The starting design is a 68-residue minibinder that rests two of its helices, the third and fourth, against a largely helical face of shikimate kinase from Eubacteriales.

Target sequence: MKQKPKNIILCGFMGSGKTTVGRRLAQKAHMEFIDMDDYIEQREGRTITDIFAQDGEETFRRMETDAARELAGRRGLVIAAGGGTLLRAQNVKIFRKSGVTVLLDTPIGFIQERLKNDTARPLLQKPNRKKVVADLYRKRLPAYCAAADVIVDGSGGADRVAGRVLEQVKRLG

Starting binder sequence: MEEILKAIKSSKFTIKDAYKDVKILIKGPNDEVIEILPKILDKVKDEKEEKELIKFIIELIQEKRKKE

Here is the predicted structure of the unmutated complex.
Amino acid sequence: MKQKPKNIILCGFMGSGKTTVGRRLAQKAHMEFIDMDDYIEQREGRTITDIFAQDGEETFRRMETDAARELAGRRGLVIAAGGGTLLRAQNVKIFRKSGVTVLLDTPIGFIQERLKNDTARPLLQKPNRKKVVADLYRKRLPAYCAAADVIVDGSGGADRVAGRVLEQVKRLG
Amino acid sequence: MEEILKAIKSSKFTIKDAYKDVKILIKGPNDEVIEILPKILDKVKDEKEEKELIKFIIELIQEKRKKE
Repeated sequence: MKQKPKNIILCGFMGSGKTTVGRRLAQKAHMEFIDMDDYIEQREGRTITDIFAQDGEETFRRMETDAARELAGRRGLVIAAGGGTLLRAQNVKIFRKSGVTVLLDTPIGFIQERLKNDTARPLLQKPNRKKVVADLYRKRLPAYCAAADVIVDGSGGADRVAGRVLEQVKRLG
Repeated sequence: MEEILKAIKSSKFTIKDAYKDVKILIKGPNDEVIEILPKILDKVKDEKEEKELIKFIIELIQEKRKKE
């Protein structure tokens, strides 16, 4: 029986490419891709928006931690973490037991361009959207840097970025 | 770390205190960095000072990584 490789957890700001890079990375590495927010919604039968509205943020954060424990108990996964998941040290510690956390360091200009036409996120429907995004990016980046085992340049196409991630993860052993 | 938490609660917490605390904090475990750093940043009310401090923090974290 072949042993499955350790998990790869992708960390990054909204619009950093976690999902697209994650899918390409999983394909290249012969691993299974899981988007953590999708995983939680599927398990709960509700959207994250409804969970917040009905049960509150603290309940959702507990669901995130429960999902992290479930996924960290498996191997061979590429996990796209939610924007707030790795801002809690408990979740970082849980994922480190069975995997490597990789920050996609995507320049703010790329993020702004990718979010330009986003109509789904209420945060992005405000006046001064560009400033709001930049302020949040700046405030979150130090914590993402602290949570990650490896930081990878997230600029460019998803395939090239996925290759960078795989190369760096292999160097860790 | 208790010293940093005590300083944060002080009404006399200054930007100089923030730089001092960040230097100590970053050298320690990353779990503590993640949990305590937001508390330090919340005490810095001036946007320009906050931006400069965040830039400083990221440089410290990146330097720590280069030594590993």

All structures and binding outcomes here are computed predictions, not laboratory measurements.

From helix 3, the binder's I34 nestles among the target's L87, A89, V92, A146 and A147. Along helix 4, I54, I58 and I61 cover a mostly nonpolar strip of the target around P142. At one end of that helix, E47, E50 and K51 face charged target residues; at the other, R65 hydrogen-bonds to target backbone. Edits always name binder residues, and each variant is built on and compared with the running best, initially this design.

## Variant 1: E47L, E50A

Together, E47L and E50A bring a large predicted loss. These helix 4 glutamates form salt bridges with the target's K131 and K139, respectively, which leucine and alanine cannot do. The variant has no reliable placement on the target, so lost charge pairing is only an inference.

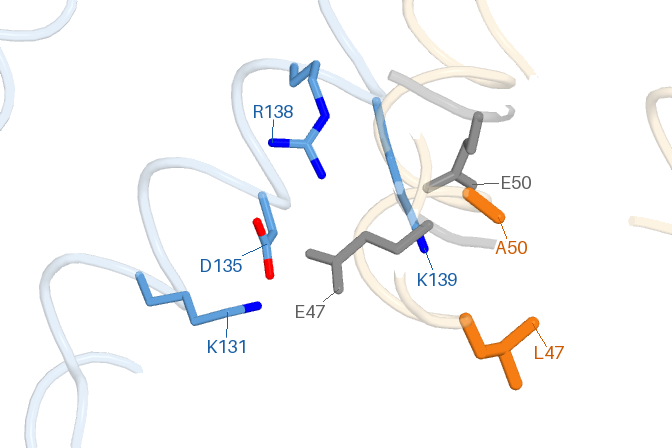
E47L and E50A overlaid on the earlier pose near K131, D135, R138 and K139, with old side chains gray, new ones orange and target residues blue. Dashes in these pictures mark polar contacts in a single prediction; the discussion ignores those that don't recur across predictions.

## Variant 2: E50N, K51E

With E50N and K51E, the modelled interaction gets weaker. Asparagine gives up the salt bridge to the target's K139. The binder's K51 lies against the target's R138 despite their like charges, so glutamate might seem a better partner, but it also shortens the side chain touching R138. The new pose is too uncertain to show which edit matters.

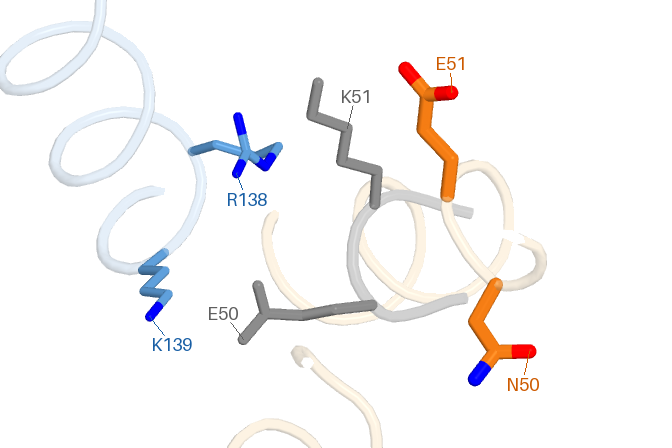
K51E and E50N overlaid on the earlier pose, beside the target's R138 and K139.

## Variant 3: I54A, I61L

The pairing of I54A and I61L comes out far behind in the prediction. On helix 4, I54 contacts the target's R138 and P142, and I61 its C145 and A146. Alanine removes bulk and leucine moves a branch, either of which could loosen the fit; no dependable pose emerges.

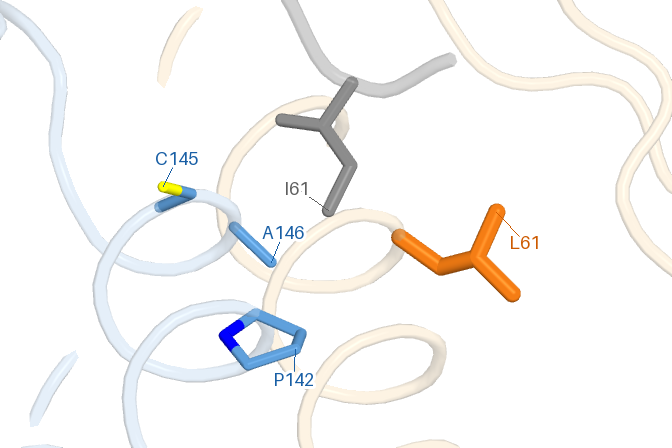
I61L overlaid on the earlier pose, near the target's P142, C145 and A146.

## Variant 4: E35Q, K51N

A variant carrying E35Q and K51N underperforms in silico. E35, on helix 3, touches the target's A89 and hydrogen-bonds to its backbone, where a neutral amide may be a poorer acceptor. Asparagine at 51 offers less chain to lay against the target's R138. With the placement unresolved, both explanations are tentative.

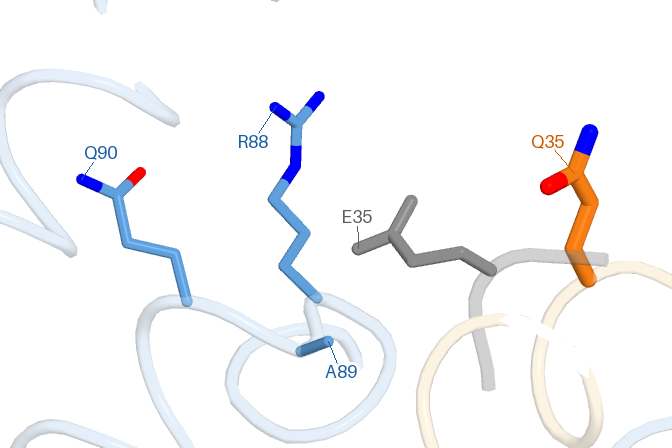
E35Q with the target's R88, A89 and Q90.

## Variant 5: N30M, I57H

N30M with I57H makes the modelled interaction much weaker. Methionine lacks the polar group with which N30, on helix 3, can hydrogen-bond to the backbone of the target's A146. Histidine puts a polar ring where helix 4 grazes the target's P142. Neither new residue can be positioned with confidence.

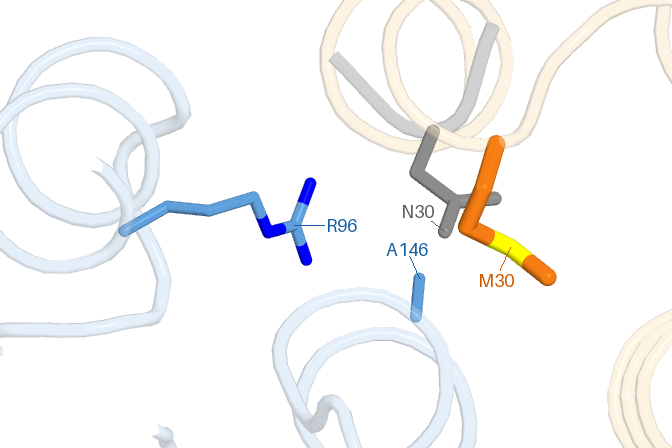
N30M beside the target's R96 and A146.

## Variant 6: K51D, I61W

For K51D and I61W, the result is a large predicted loss. Aspartate is a short replacement for the lysine alongside the target's R138. Tryptophan may be too bulky where I61 meets the target's small C145 and A146, though the pose is too unsure to demonstrate a clash.

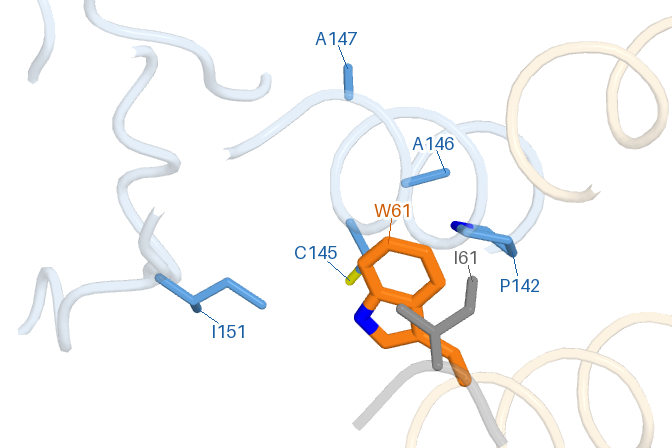
I61W overlaid on the earlier pose, among the target's P142, C145, A146, A147 and I151.

## Variant 7: I34V, K51F, R65E

Combining I34V, K51F and R65E puts the design far behind in the prediction. Valine trims the side chain in the target's pocket around L87 and V92, and phenylalanine sets a rigid ring beside its R138. Glutamate cannot donate the hydrogen bonds R65 makes to the target backbone at C145, A148 and D149. No credible pose remains to separate these effects.

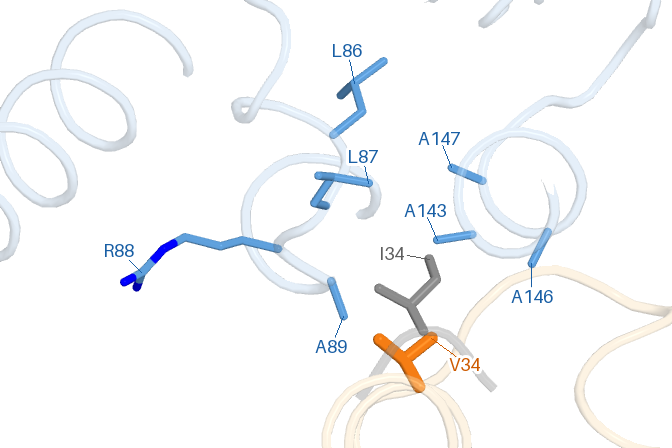
I34V overlaid on the earlier pose, with the target's L86 to A89, A143, A146 and A147.

## Variant 8: D31E, R65K

Together, D31E and R65K bring a predicted gain. On helix 3, E31 keeps the contact with the target's A89 but loses the salt bridge D31 made with K93. K65, still a hydrogen-bond donor, holds the target backbone at C145 and A148 and rests against I151, while letting go of D149. These contacts do not explain the gain. Both edits enter the running best.

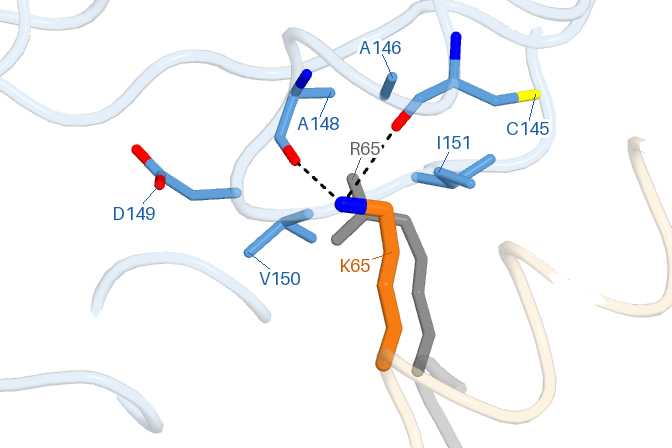
R65K with the target's C145, A146 and A148 to I151.

## Variant 9: E47M, K51G, I61V

E47M, K51G and I61V together underperform badly in silico. Methionine cannot pair with the target's K131, and glycine removes the side chain beside R138 while tending to destabilize helices. Valine offers less cover for the target's P142, C145 and A146, all touched by I61 in the running best. Where the variant sits is unclear.

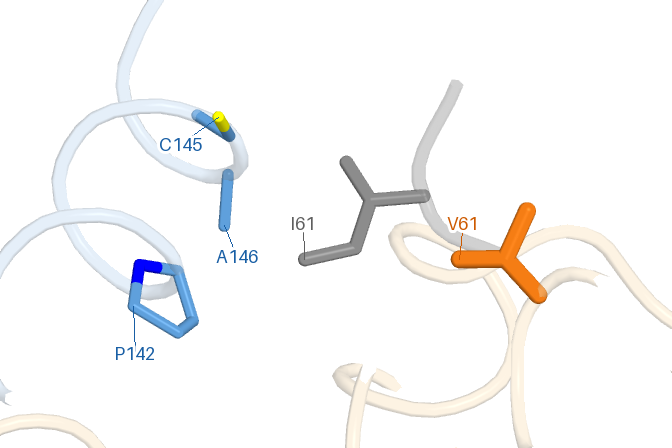
I61V overlaid on the earlier pose, near the target's P142, C145 and A146.

## Variant 10: I34V, L41D

The modelled interaction gets much weaker with I34V and L41D, both on helix 3. Valine may again underfill the pocket by the target's L87. L41 only brushes the target's K139; aspartate could attract that lysine, but replacing a leucine with a charge might disturb the binder's own packing. No trustworthy pose settles the matter.

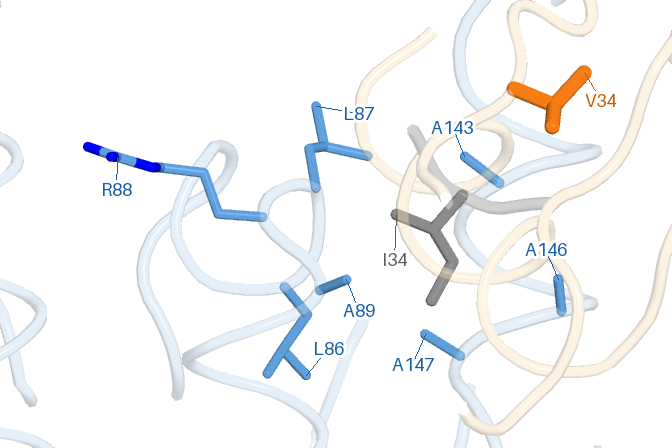
I34V overlaid on the earlier pose, facing the target's L86 to A89, A143, A146 and A147.

## Variant 11: E47N, E50Q, K65W

A large predicted loss follows from E47N, E50Q and K65W. The amides forfeit salt bridges from E47 to the target's K131 and from E50 to its R138 and K139. Tryptophan replaces the flexible lysine that reaches the target backbone at C145 and A148. Both ends of helix 4 change and the pose is uncertain, so no single edit can be blamed.

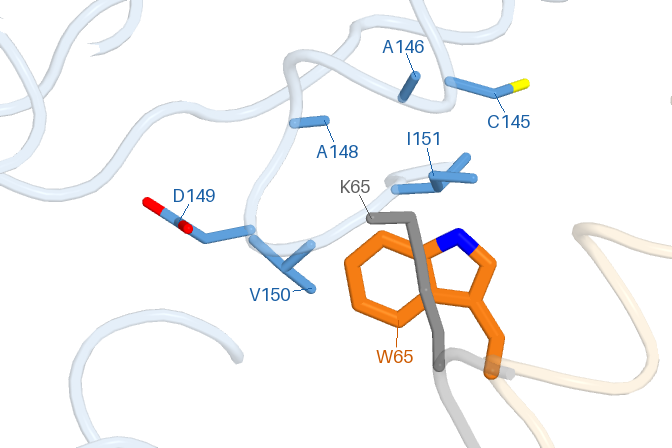
K65W with the target's C145, A146 and A148 to I151.

## Variant 12: L37T, E47K

With L37T and E47K, the design falls far behind in the prediction. Threonine is smaller and more polar than the helix 3 leucine touching the target's P142. Lysine at 47 could relieve repulsion from the target's D135, but would face a like charge at K131 in place of a salt bridge. The variant finds no clear position.

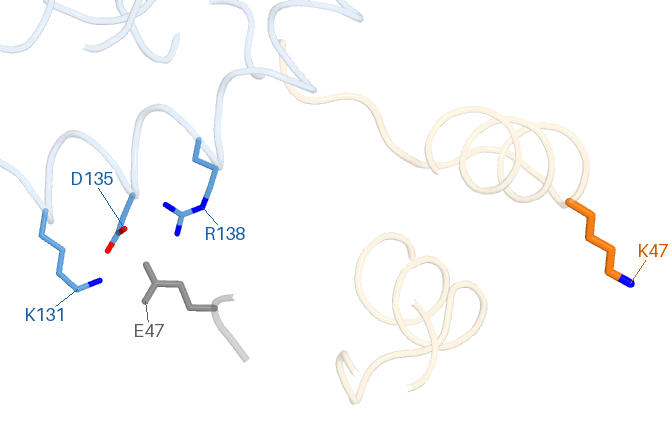
E47K overlaid on the earlier pose, near the target's K131, D135 and R138.

## Variant 13: E31D, L41Y, I58V

The trio E31D, L41Y and I58V strongly underperforms in silico. Aspartate restores the starting residue beside the target's A89, and tyrosine adds a large ring near its K139. Valine shortens the helix 4 side chain covering the target's L141 and P142, possibly leaving a gap, although the binder's placement is unreliable.

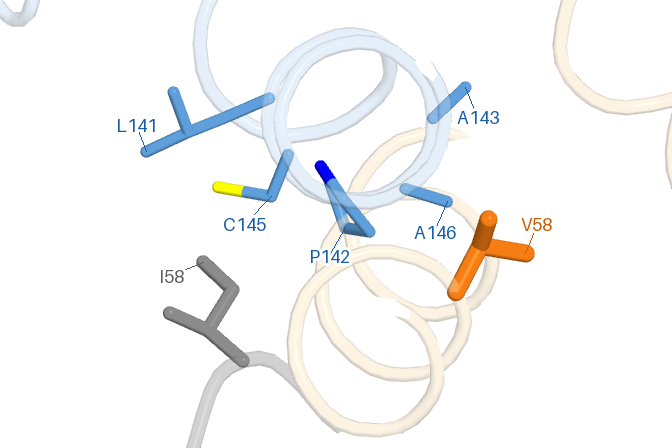
I58V overlaid on the earlier pose, with the target's L141, P142, A143, C145 and A146.

## Variant 14: E47W, K65T

E47W plus K65T gives a large predicted loss. Tryptophan has no charge to offer the target's K131. Threonine can donate a hydrogen bond, but is probably too short to reach the target backbone at C145 and A148. The new contacts cannot be read with confidence.

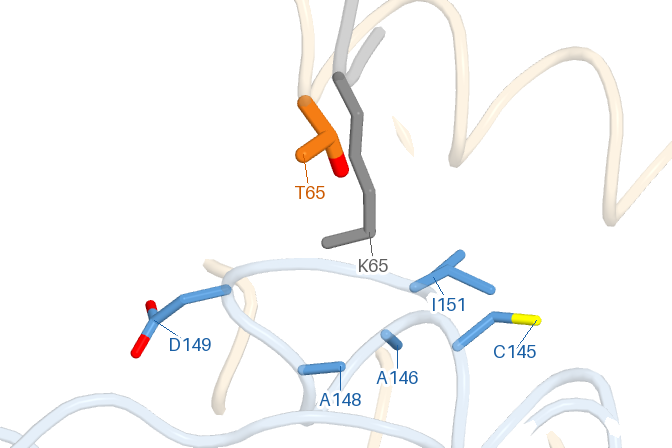
K65T with the target's C145, A146, A148, D149 and I151.

## Variant 15: I34V, E35Y, I57V

Under I34V, E35Y and I57V, the modelled interaction weakens sharply. The valines take nonpolar surface away from the target's L87 pocket and from P142, which I57 now contacts. Tyrosine replaces the glutamate bonded to the backbone of the target's A89. The pose is unresolved, and I34V, though recurring, has not been tested alone.

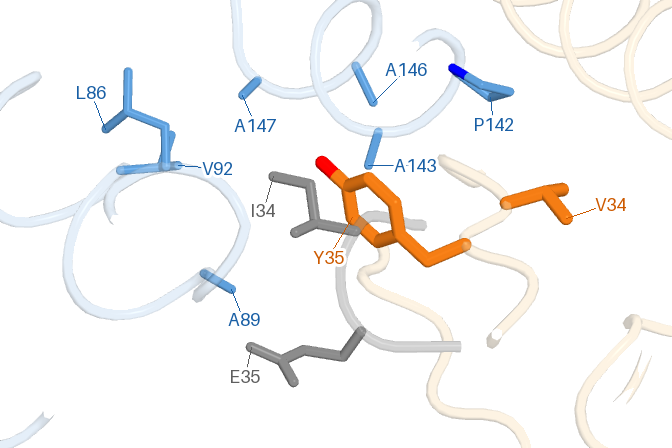
I34V and E35Y overlaid on the earlier pose, with the target's L86, A89, V92, P142, A143, A146 and A147.

## Variant 16: L37Y, K51Q, I54E

The set L37Y, K51Q and I54E comes out far behind in the prediction. Tyrosine may crowd the target's P142, while glutamine removes the like charge beside its R138. Glutamate at 54 could pair with R138, but would also bring a charge against the nonpolar proline ring. Without a convincing pose, these remain inferences.

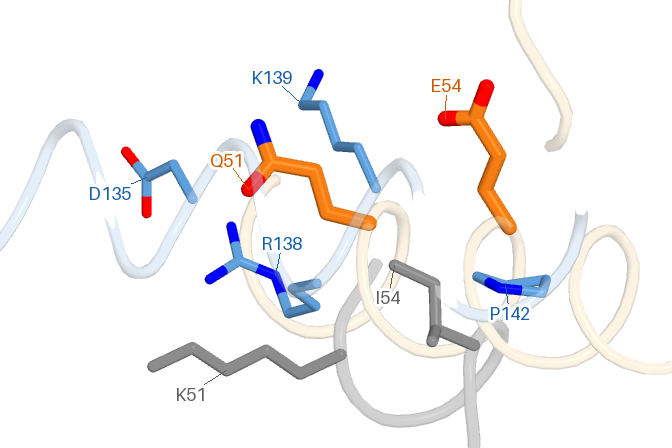
I54E and K51Q overlaid on the earlier pose, near the target's D135, R138, K139 and P142.

## Variant 17: N30S, L37I

With N30S and L37I, the modelled interaction gets stronger. Serine preserves the hydrogen bond to the backbone of the target's A146, and isoleucine maintains the nonpolar contact with P142. Elsewhere, the binder's K65 comes near the like-charged target residue R96. A subtly better fit of helix 3 is possible, but the contacts show no clear cause. Both edits join the running best.

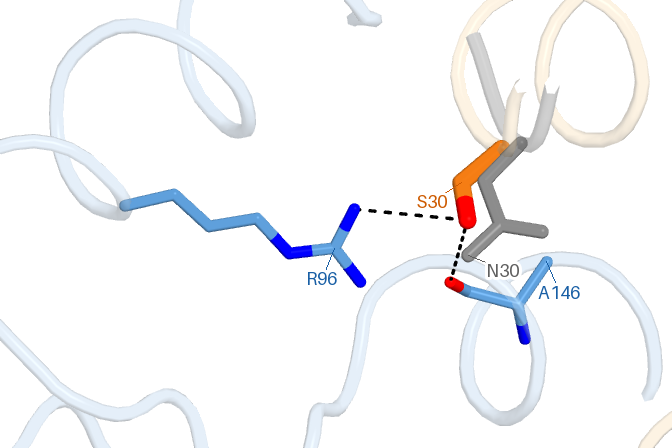
N30S beside the target's R96 and A146.

## Variant 18: D21N, E50Q, Q62L

The combination of D21N, E50Q and Q62L outperforms the running best in silico. Position 21, on helix 2, has no lasting target contact before or after, and L62 on helix 4 skims the target's I151 as glutamine did. Q50 still lies against the target's K139 but gives up the salt bridges to it and R138. The binder also loses the S30 hydrogen bond to A146 and a contact between I58 and C145.

The contacts leave this gain unexplained, but suggest that position 50 needs no charge, and that the loss in variant 11 owed more to E47N or K65W. All three edits are kept.

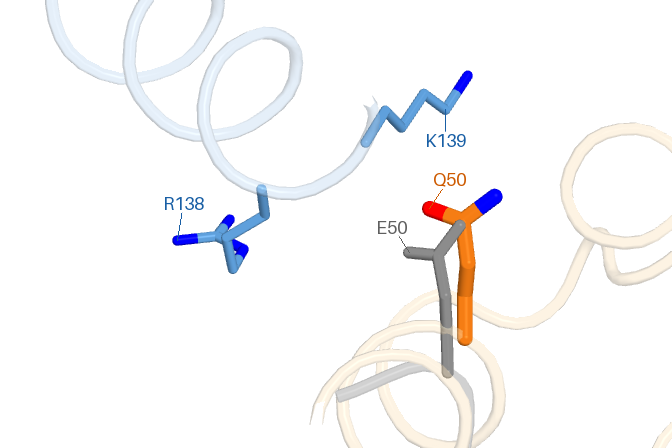
E50Q beside the target's R138 and K139.

## The resulting design

Variant 18 is the overall best, far ahead of the start in the prediction and with a confidently modelled interface. It carries D21N, N30S, D31E, L37I, E50Q, Q62L and R65K. In this complex, the binder's E31 forms a salt bridge with the target's R96.

Final binder sequence: MEEILKAIKSSKFTIKDAYKNVKILIKGPSEEVIEIIPKILDKVKDEKEQKELIKFIIELILEKKKKE

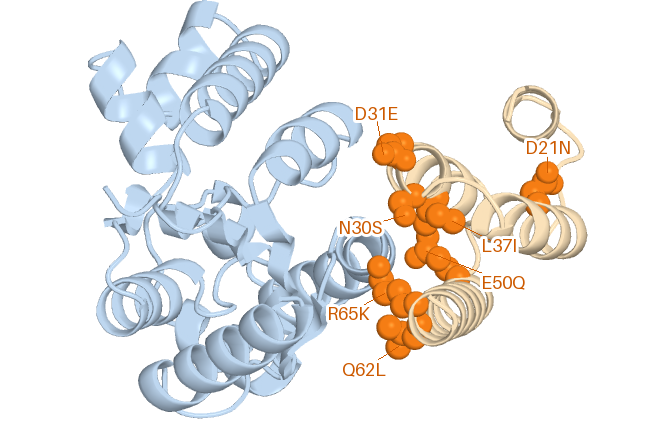
The whole final complex, with the target pale blue, the binder pale orange and side chains that differ from the start as orange spheres.

Because edits always came in groups, preferences at single positions are inferred. The predictions favor a center of medium-sized aliphatic side chains: the binder's I34 in the pocket of the target's L87, V92, A146 and A147, and I37, I54, I57, I58 and I61 around its P142, with L41 against K139. Variants that shrink these side chains, or make them polar or aromatic, all fall behind, as does the one containing I61L.

Around that center, the predictions favor glutamate at binder position 35 for the target's A89 backbone, glutamate at 47 for K131, and a long, positive hydrogen-bond donor at 65 for the backbone of C145 and A148. Position 30 accepts a small polar residue, 31 an acidic one and 50 a neutral glutamine. The predictions also favor keeping K51 despite the neighboring R138 of the target, since no variant replacing it comes out ahead. Avoid trading close side-chain contact for a charge pairing that merely looks more attractive.